# Mutations in a minibinder designed against an MPN domain-containing protein

The target is an MPN domain-containing protein from Chloroflexota.

Target sequence: MEHFTLAPGMAAEIIAHAHAGYPEEVCGIIAGRPEIAVALHRGRNVSPTPRVAYELDVKTLARQIAFEDEGLTLAAIYHSHPAGPETPSPTDVARAFYPESVHIICSLADPRRPSLRGFRIVEGQVQEVGLGGGLASSVQ

Starting minibinder: MSEAERLFSEDELDLIELAVKKVKREKGYLGASDEEIAREAAEQVAVYLARFGLSGQNFAERQKQVPNYLEVARKILSR

Predicted complex (target, then binder):
């Protein structure tokens, strides 16, 4: 199985963001390389229907341009499903415009047991990516 | 300032400026003209803004704004 390595504390930050935004979807981006996260940037969900959809704010998109100009990539995009499943919805698949990025979904369907799962979405096909954490201790 | 610049928030103007700088760095050494750089940056801005729309598909609306992005991009490059 393909793996994507989160930086120390990054999984907890995604989950904390999801809890802070509940019951609305939260979203954000992760700069890095294809296999490893470098930096997480929380976005602001500017969707007119934030309980069931997300849209990243323009300031977060500007961060993407900036770190791409510095030689990093959009390694992952994350969002939360406050009541939804651990896997991408049909809408998530239809809107997957970044086949080289890992799509990370944090489900709070059971808020006491958040899930965090990664996927690549290429031409409508979903393939799970194993999420590792704590491997890059030197990032601290 | 141009009428196009008044159409955009400060965050959107910053996005356009970052896109112009990125394209200039990527393509300037290849001999791209300022007009080629401005057009590419305007198109990239439309794509960045369309990808995260509510329906996942507001590209047509963003394409209508490309002439305005382009006017701002040209102004950025004119120094």
């Amino acid at each position: 199985m393909e793996h994507f390595t989160l930086a120390p504390g990054m999984a907890a930050e995604i989950i904390a963001h999801a809890h802070a935004g509940y019951p609305e979807e939260v979203c954000g981006i992760i700069a890095g390389r294809p296999e490893i996260a470098v930096a997480l940037h929380r976005g602001r969900n500017v969707s007119p229907t934030p309980r069931v959809a997300y849209e990243l704010d323009v300031k977060t998109l500007a961060r993407q341009i900036a770190f791409e100009d510095e030689g990093l990539t959009l390694a992952a995009i994350y969002h939360s499903h406050p009541a939804g499943p651990e896997t991408p919805s049909p809408t998530d698949v239809a809107r997957a415009f970044y086949p080289e990025s890992v799509h990370i979904i944090c489900s709070l369907a059971d808020p006491r047991r958040p899930s965090l799962r990664g996927f690549r979405i290429v031409e409508g096909q979903v393939q799970e990516v194993g999420l590792g954490g704590g491997l890059a201790s030197s990032v601290q | 300032m141009s009428e196009a610049e008044r159409l955009f928030s400060e965050d959107e103007l910053d996005l356009i400026e970052l896109a112009v700088k990125k394209v200039k760095r990527e393509k300037g050494y290849l001999g791209a003209s300022d007009e080629e750089i401005a057009r590419e940056a305007a198109e990239q801005v439309a794509v960045y803004l369309a990808r995260f729309g509510l329906s996942g598909q507001n590209f047509a609306e963003r394409q209508k704004q490309v002439p305005n992005y382009l006017e701002v991009a040209r102004k950025i490059l004119s120094r």

Nothing here is measured in a laboratory: the structures are predicted, and each outcome reflects how a computer model rates the interface.

Round 1. Alanine in place of the binder's Lys22 scores far below the starting design, which remains the reference, the best design so far. From helix 2, the lysine lies against the target's Ile65, Glu68 and Asp69, whereas the variant has no reliable predicted placement. Lysine's hydrocarbon stem and positive tip plausibly suit a hydrophobic residue bordered by acids, and alanine supplies neither.

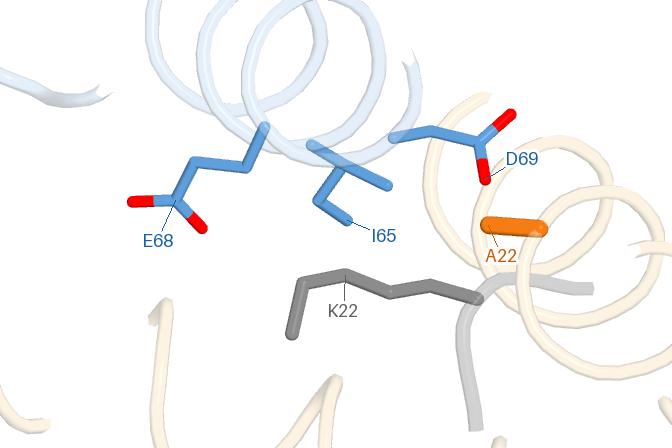
Alanine in place of Lys22 near the target's Ile65, Glu68 and Asp69, with the old side chain gray, the new one orange and target residues blue. Only one of the repeated predictions is pictured each time, with dashes for its possible hydrogen bonds; a bond that most other predictions lack is treated as absent in the text.

Round 2. Methionine in place of Leu18, phenylalanine in place of Tyr48 and lysine in place of Arg51 together score far below the reference. In the reference, Leu18 on helix 2 touches the target's Ala62 and Ile65. On helix 3, Tyr48 hydrogen-bonds to target Glu68, and Arg51 rests on target Phe97 and Tyr98. The variant cannot be positioned with confidence. Phenylalanine lacks tyrosine's hydrogen-bonding hydroxyl, but no mutation can be singled out.

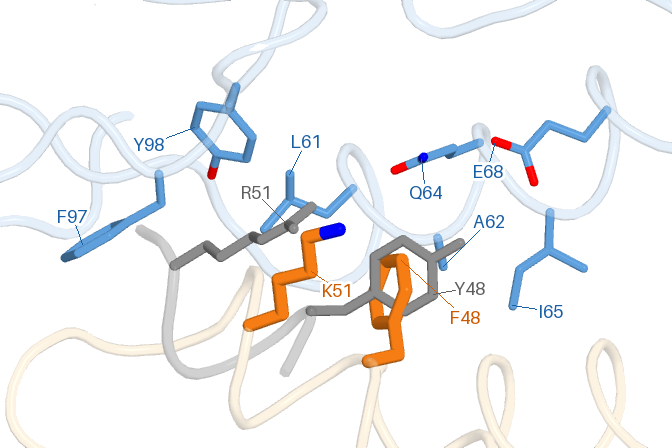
Phenylalanine in place of Tyr48 and lysine in place of Arg51, with target residues including Gln64, Glu68, Phe97 and Tyr98.

Round 3. With asparagine in place of Tyr48, the binder scores below the reference. The tyrosine covers the target's Gln64 and Ile65 besides bonding to Glu68, while asparagine meets only target Leu61. A short amide probably cannot replace a ring that both fills space and holds a polar group within reach of the acid.

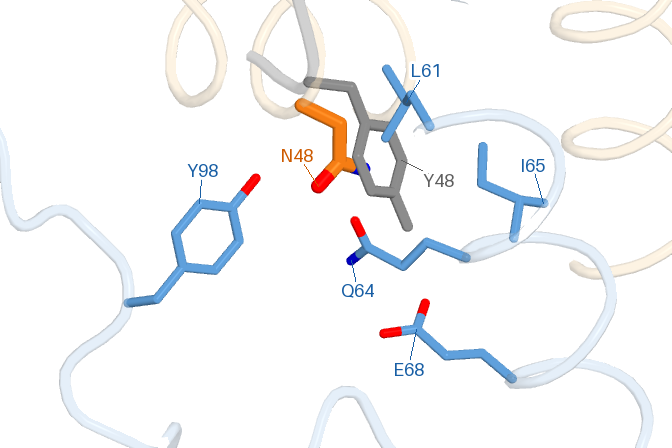
Asparagine in place of Tyr48, beside the target's Leu61, Gln64, Ile65 and Glu68.

Round 4. Lysine in place of Phe52, on helix 3, scores above the reference and is carried forward. The phenylalanine sits among the target's Leu56, Leu61, Ile77 and Tyr98. Lysine retains the leucine contacts, adds target Val58, and forms a salt bridge with target Glu55 and a backbone-to-backbone hydrogen bond with Leu56. Its stem seems to preserve enough packing while its charge engages the acidic edge of the patch.

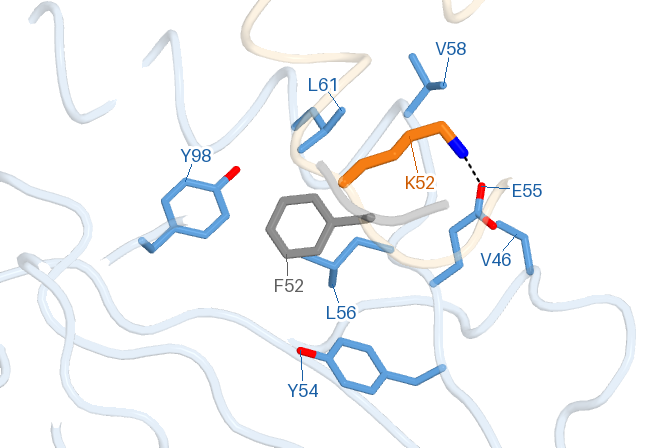
Lysine in place of Phe52, with target residues including Glu55, Leu56, Val58, Leu61 and Tyr98.

Round 5. Tyrosine in place of Leu54, in the loop after helix 3, scores below the reference. Leucine contacts the target's Arg95, whereas tyrosine contacts Thr91, and the binder shifts. Binder Lys22 gains a salt bridge with target Glu68, but Leu15 and Leu18 lose target Leu61 and Ala62, respectively. The lost helix 2 packing may outweigh the gains.

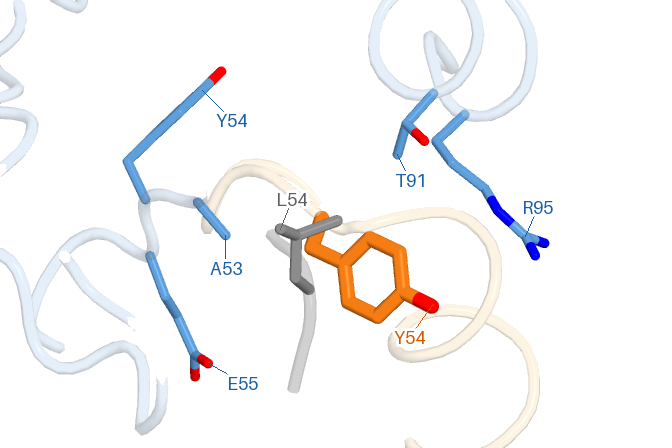
Tyrosine in place of Leu54, near the target's Glu55, Thr91 and Arg95.

Round 6. Lysine in place of Arg51, tyrosine in place of Leu54 and glutamine in place of Arg62 jointly score above the reference, and all three are kept. Lys51 stays on the target's Phe97 and Tyr98 but lacks arginine's hydrogen bond to the Phe97 backbone. Tyr54 meets target Val58 where leucine met Arg95. Binder position 62, on helix 4, has no lasting target contact either way. Since Tyr54 alone lowers the score, its effect appears to depend on its companions, or they compensate for it.

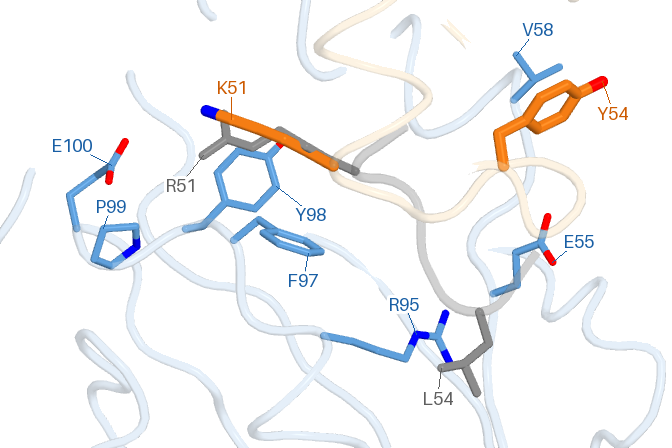
Lysine in place of Arg51 and tyrosine in place of Leu54, with target residues including Val58, Arg95, Phe97 and Tyr98.

Round 7. A binder with tryptophan in place of Phe59, on helix 4, scores below the reference. Both rings touch the target's Phe97, but the variant sits differently: Leu15 loses target Leu61 and Ile65, and Leu18 loses target Ala62. Despite new contacts elsewhere, the larger ring may displace helix 2 from its best packing.

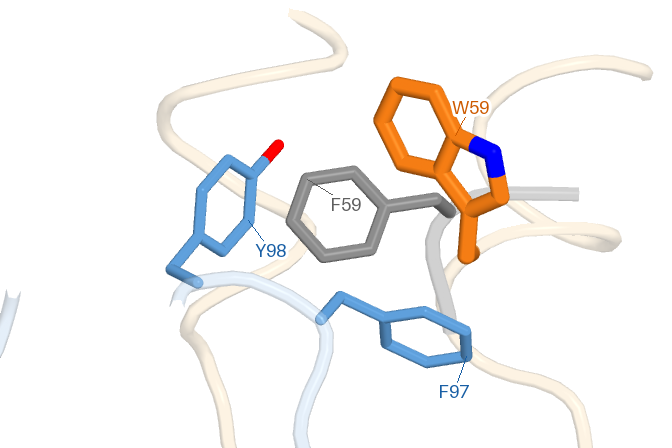
Tryptophan in place of Phe59 near the target's Phe97 and Tyr98, with the old binder laid onto the new pose.

Round 8. Methionine in place of Asp11, on helix 2, falls far below the reference. The aspartate touches the target's Val58, and the variant yields no dependable arrangement of the complex. Methionine might seem the better partner for valine, so this contact does not explain the drop.

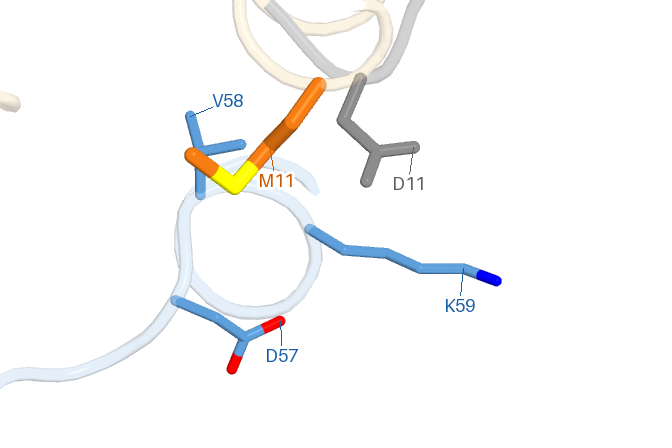
Methionine in place of Asp11 near the target's Asp57, Val58 and Lys59, with the variant laid onto the earlier pose.

Round 9. Valine in place of Leu15, phenylalanine in place of Arg25 and leucine in place of Lys52 put the score far below the reference. On helix 2 of the reference, Leu15 spans the target's Val58, Leu61, Ala62 and Ile65, and Arg25 forms a salt bridge with target Asp69. Lys52 at this stage touches target Leu56, Leu61 and Tyr98 and hydrogen-bonds to Gln64. The variant's placement is uncertain. Shortening a central side chain and removing positive charges could each contribute.

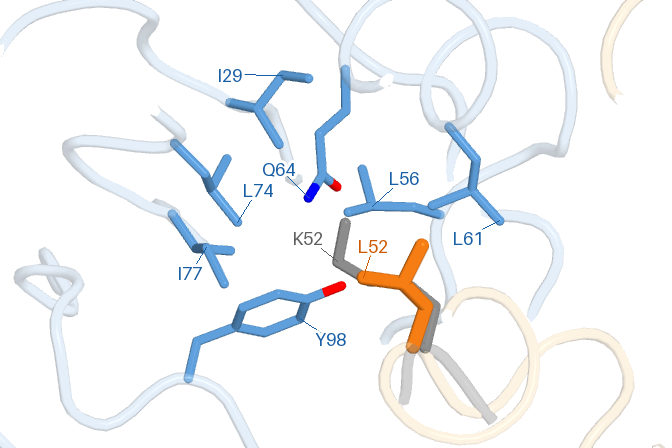
Leucine in place of Lys52 near the target's Leu56, Leu61, Gln64 and Tyr98, with the variant laid onto the earlier pose.

Round 10. With arginine in place of Glu43, on helix 3, the design scores above the reference and replaces it. Neither residue touches the target consistently. Elsewhere, binder Lys52 gains contact with target Glu55 and binder Tyr54 with target Arg95, while binder Ser55 loses a backbone hydrogen bond to Glu55. The effect is presumably indirect, perhaps because a more positive binder suits the acidic residues of the site.

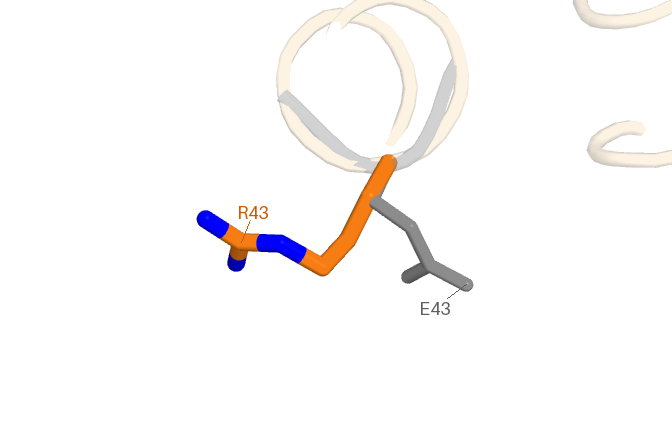
Arginine in place of Glu43, with no target residue close enough to be drawn.

Round 11. Methionine in place of Tyr48 scores far below the reference. It contacts the target's Leu61 and Ile65 but gives up Gln64 and the hydrogen bond to Glu68. Binder Lys22 also loses target Glu68 and Asp69, and binder Leu15 loses Leu61. Together with the asparagine result, this suggests that the position needs tyrosine's combination of ring and hydroxyl.

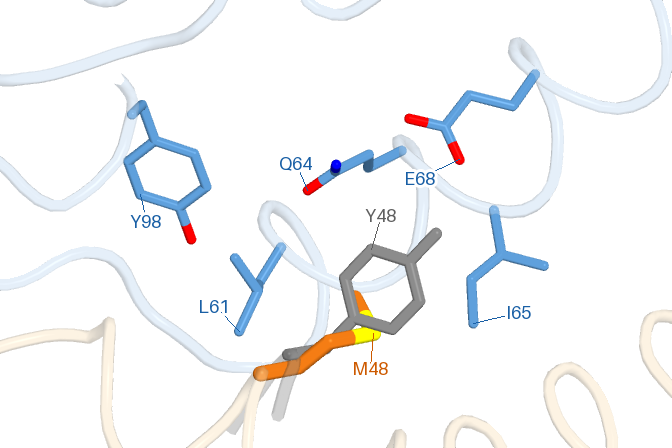
Methionine in place of Tyr48, beside the target's Leu61, Gln64, Ile65 and Glu68.

Round 12. Aspartate in place of Glu12, on helix 2, leaves the binder scoring below the reference. Glutamate rests against the target's Val58, which aspartate only grazes. The charge is unchanged, so the loss of reach from one missing methylene group is the likely cause.

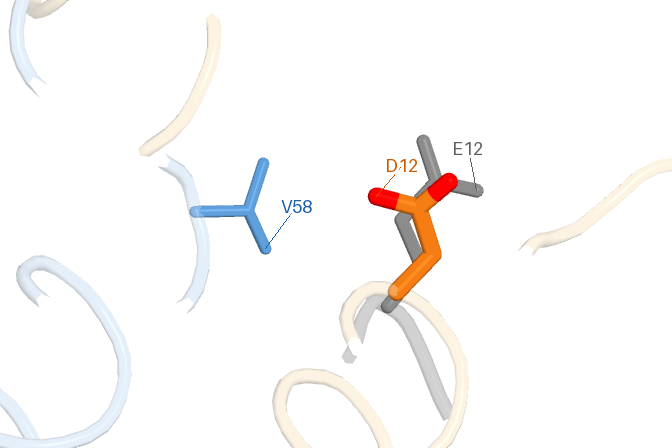
Aspartate in place of Glu12, next to the target's Val58.

Round 13. The variant with phenylalanine in place of the loop residue Ser55 scores below the reference. Serine only brushes the target's Arg95, and phenylalanine only brushes Glu55. Nearby, binder Lys52 trades its Glu55 salt bridge for contact with target Tyr98, and binder Tyr54 moves from target Arg95 to Val58. The ring apparently disturbs its neighbors while contributing little itself.

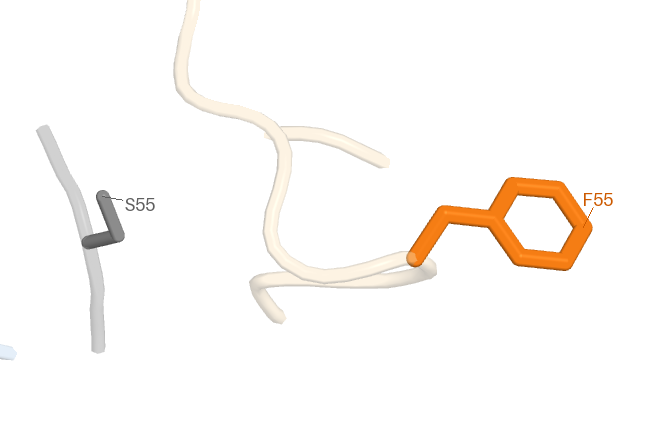
Phenylalanine in place of Ser55, with the old binder laid onto the new pose and no target residue close enough to be drawn.

Round 14. Aspartate in place of Ala19, on helix 2, drops the score far below the reference. Alanine makes glancing contact with the target's Ile65, and no trustworthy placement emerges for the variant. A larger, charged side chain probably fits poorly in a confined space beside a hydrophobic residue.

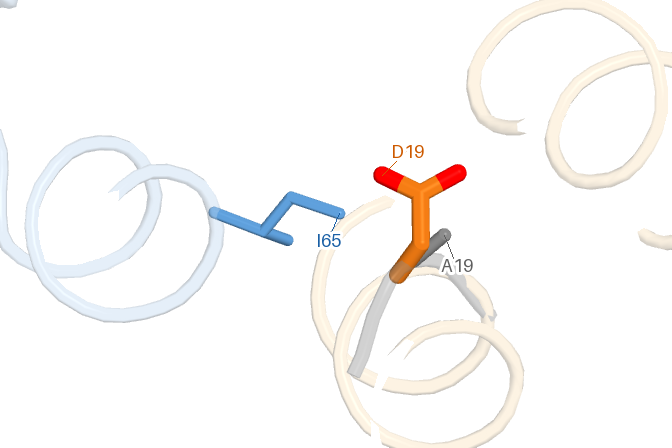
Aspartate in place of Ala19 near the target's Ile65, with the variant laid onto the earlier pose.

Round 15. Tryptophan in place of Leu18 scores far below the reference. Leucine fits against the target's Ala62 and Ile65, whereas the variant has no well-defined position on the target. The indole is likely too bulky for this close approach between helices.

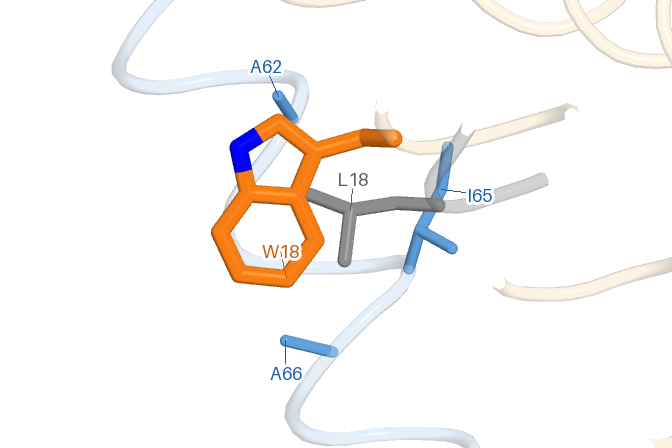
Tryptophan in place of Leu18, near the target's Ala62, Ile65 and Ala66.

Round 16. With threonine in place of Arg25, the score lands far below the reference. Arginine lies against the target's Asp69 and forms a salt bridge with it, while threonine maintains no target contact. Length and positive charge both seem useful here, consistent with round 9, although that round changes other positions too.

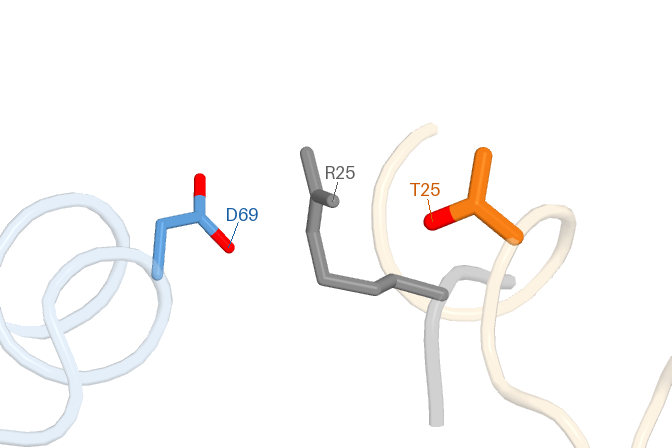
Threonine in place of Arg25, with the target's Asp69.

Round 17. Phenylalanine in place of Leu15 scores far below the reference. Leucine nestles among the target's Val58, Leu61, Ala62 and Ile65, and the variant cannot be placed reliably. Both side chains are hydrophobic, which points to size and shape as the constraint. The valine of round 9 fits this reading but is not tested alone.

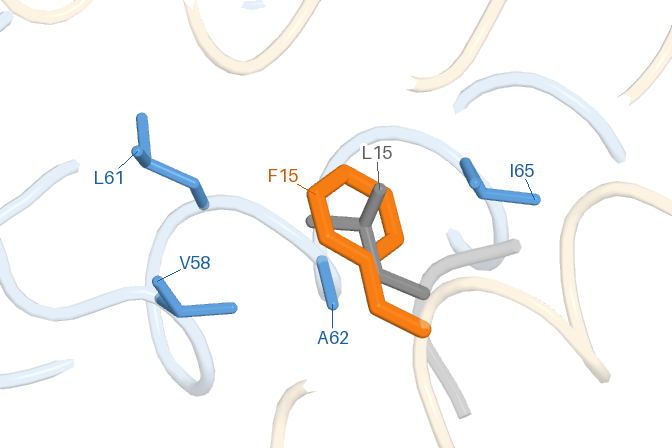
Phenylalanine in place of Leu15, among the target's Val58, Leu61, Ala62 and Ile65.

Round 18. A binder carrying leucine in place of Ala19 scores far below the reference. Leucine makes fuller contact with the target's Ile65 than alanine does, but binder Leu15 loses Leu61 and Ile65, and binder Leu18 loses target Ala62. Binder Asp11 also approaches the like-charged target Asp57. With both aspartate and leucine faring poorly, position 19 probably needs to stay small.

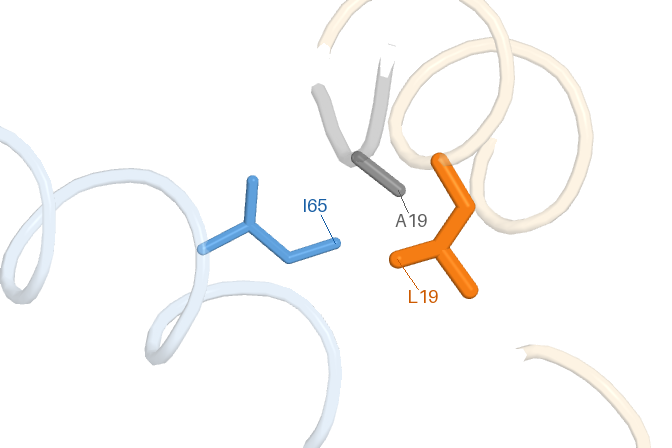
Leucine in place of Ala19, beside the target's Ile65.

The best design is that of round 10, which scores far above the start and has a confidently predicted interface. It carries arginine in place of Glu43, lysine in place of both Arg51 and Phe52, tyrosine in place of Leu54 and glutamine in place of Arg62.

Final minibinder: MSEAERLFSEDELDLIELAVKKVKREKGYLGASDEEIAREAARQVAVYLAKKGYSGQNFAEQQKQVPNYLEVARKILSR

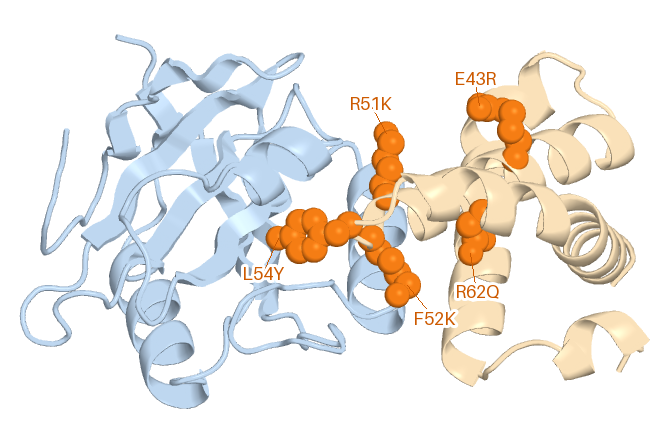
The final complex, with the target pale blue, the binder pale orange and side chains that differ from the start as orange spheres.

The predictions favor a close hydrophobic fit to the target helix bearing Val58, Leu61, Ala62 and Ile65. On the binder, this means leucines at 15 and 18, a small residue at 19, and aspartate at 11 and glutamate at 12 beside Val58. The target's acids are best met by long side chains: Lys22 near Glu68 and Asp69, Arg25 paired with Asp69, Lys52 paired with Glu55, and Tyr48 hydrogen-bonded to Glu68.

Toward the target's loops, binder Lys51 and Phe59 rest on Phe97. Binder Tyr54 lies against the target's own Tyr54, Thr91 and Arg95 and hydrogen-bonds to Asp92, although it is favored only in combination with other mutations. Arginine is preferred to glutamate at binder position 43, without direct contact.

The predictions disfavor extra bulk at binder positions 15, 18, 19, 55 and 59, shorter side chains at 12, 22 and 25, methionine at 11, and replacement of Tyr48. New contacts do not appear to repay the loss of helix 2's leucine packing.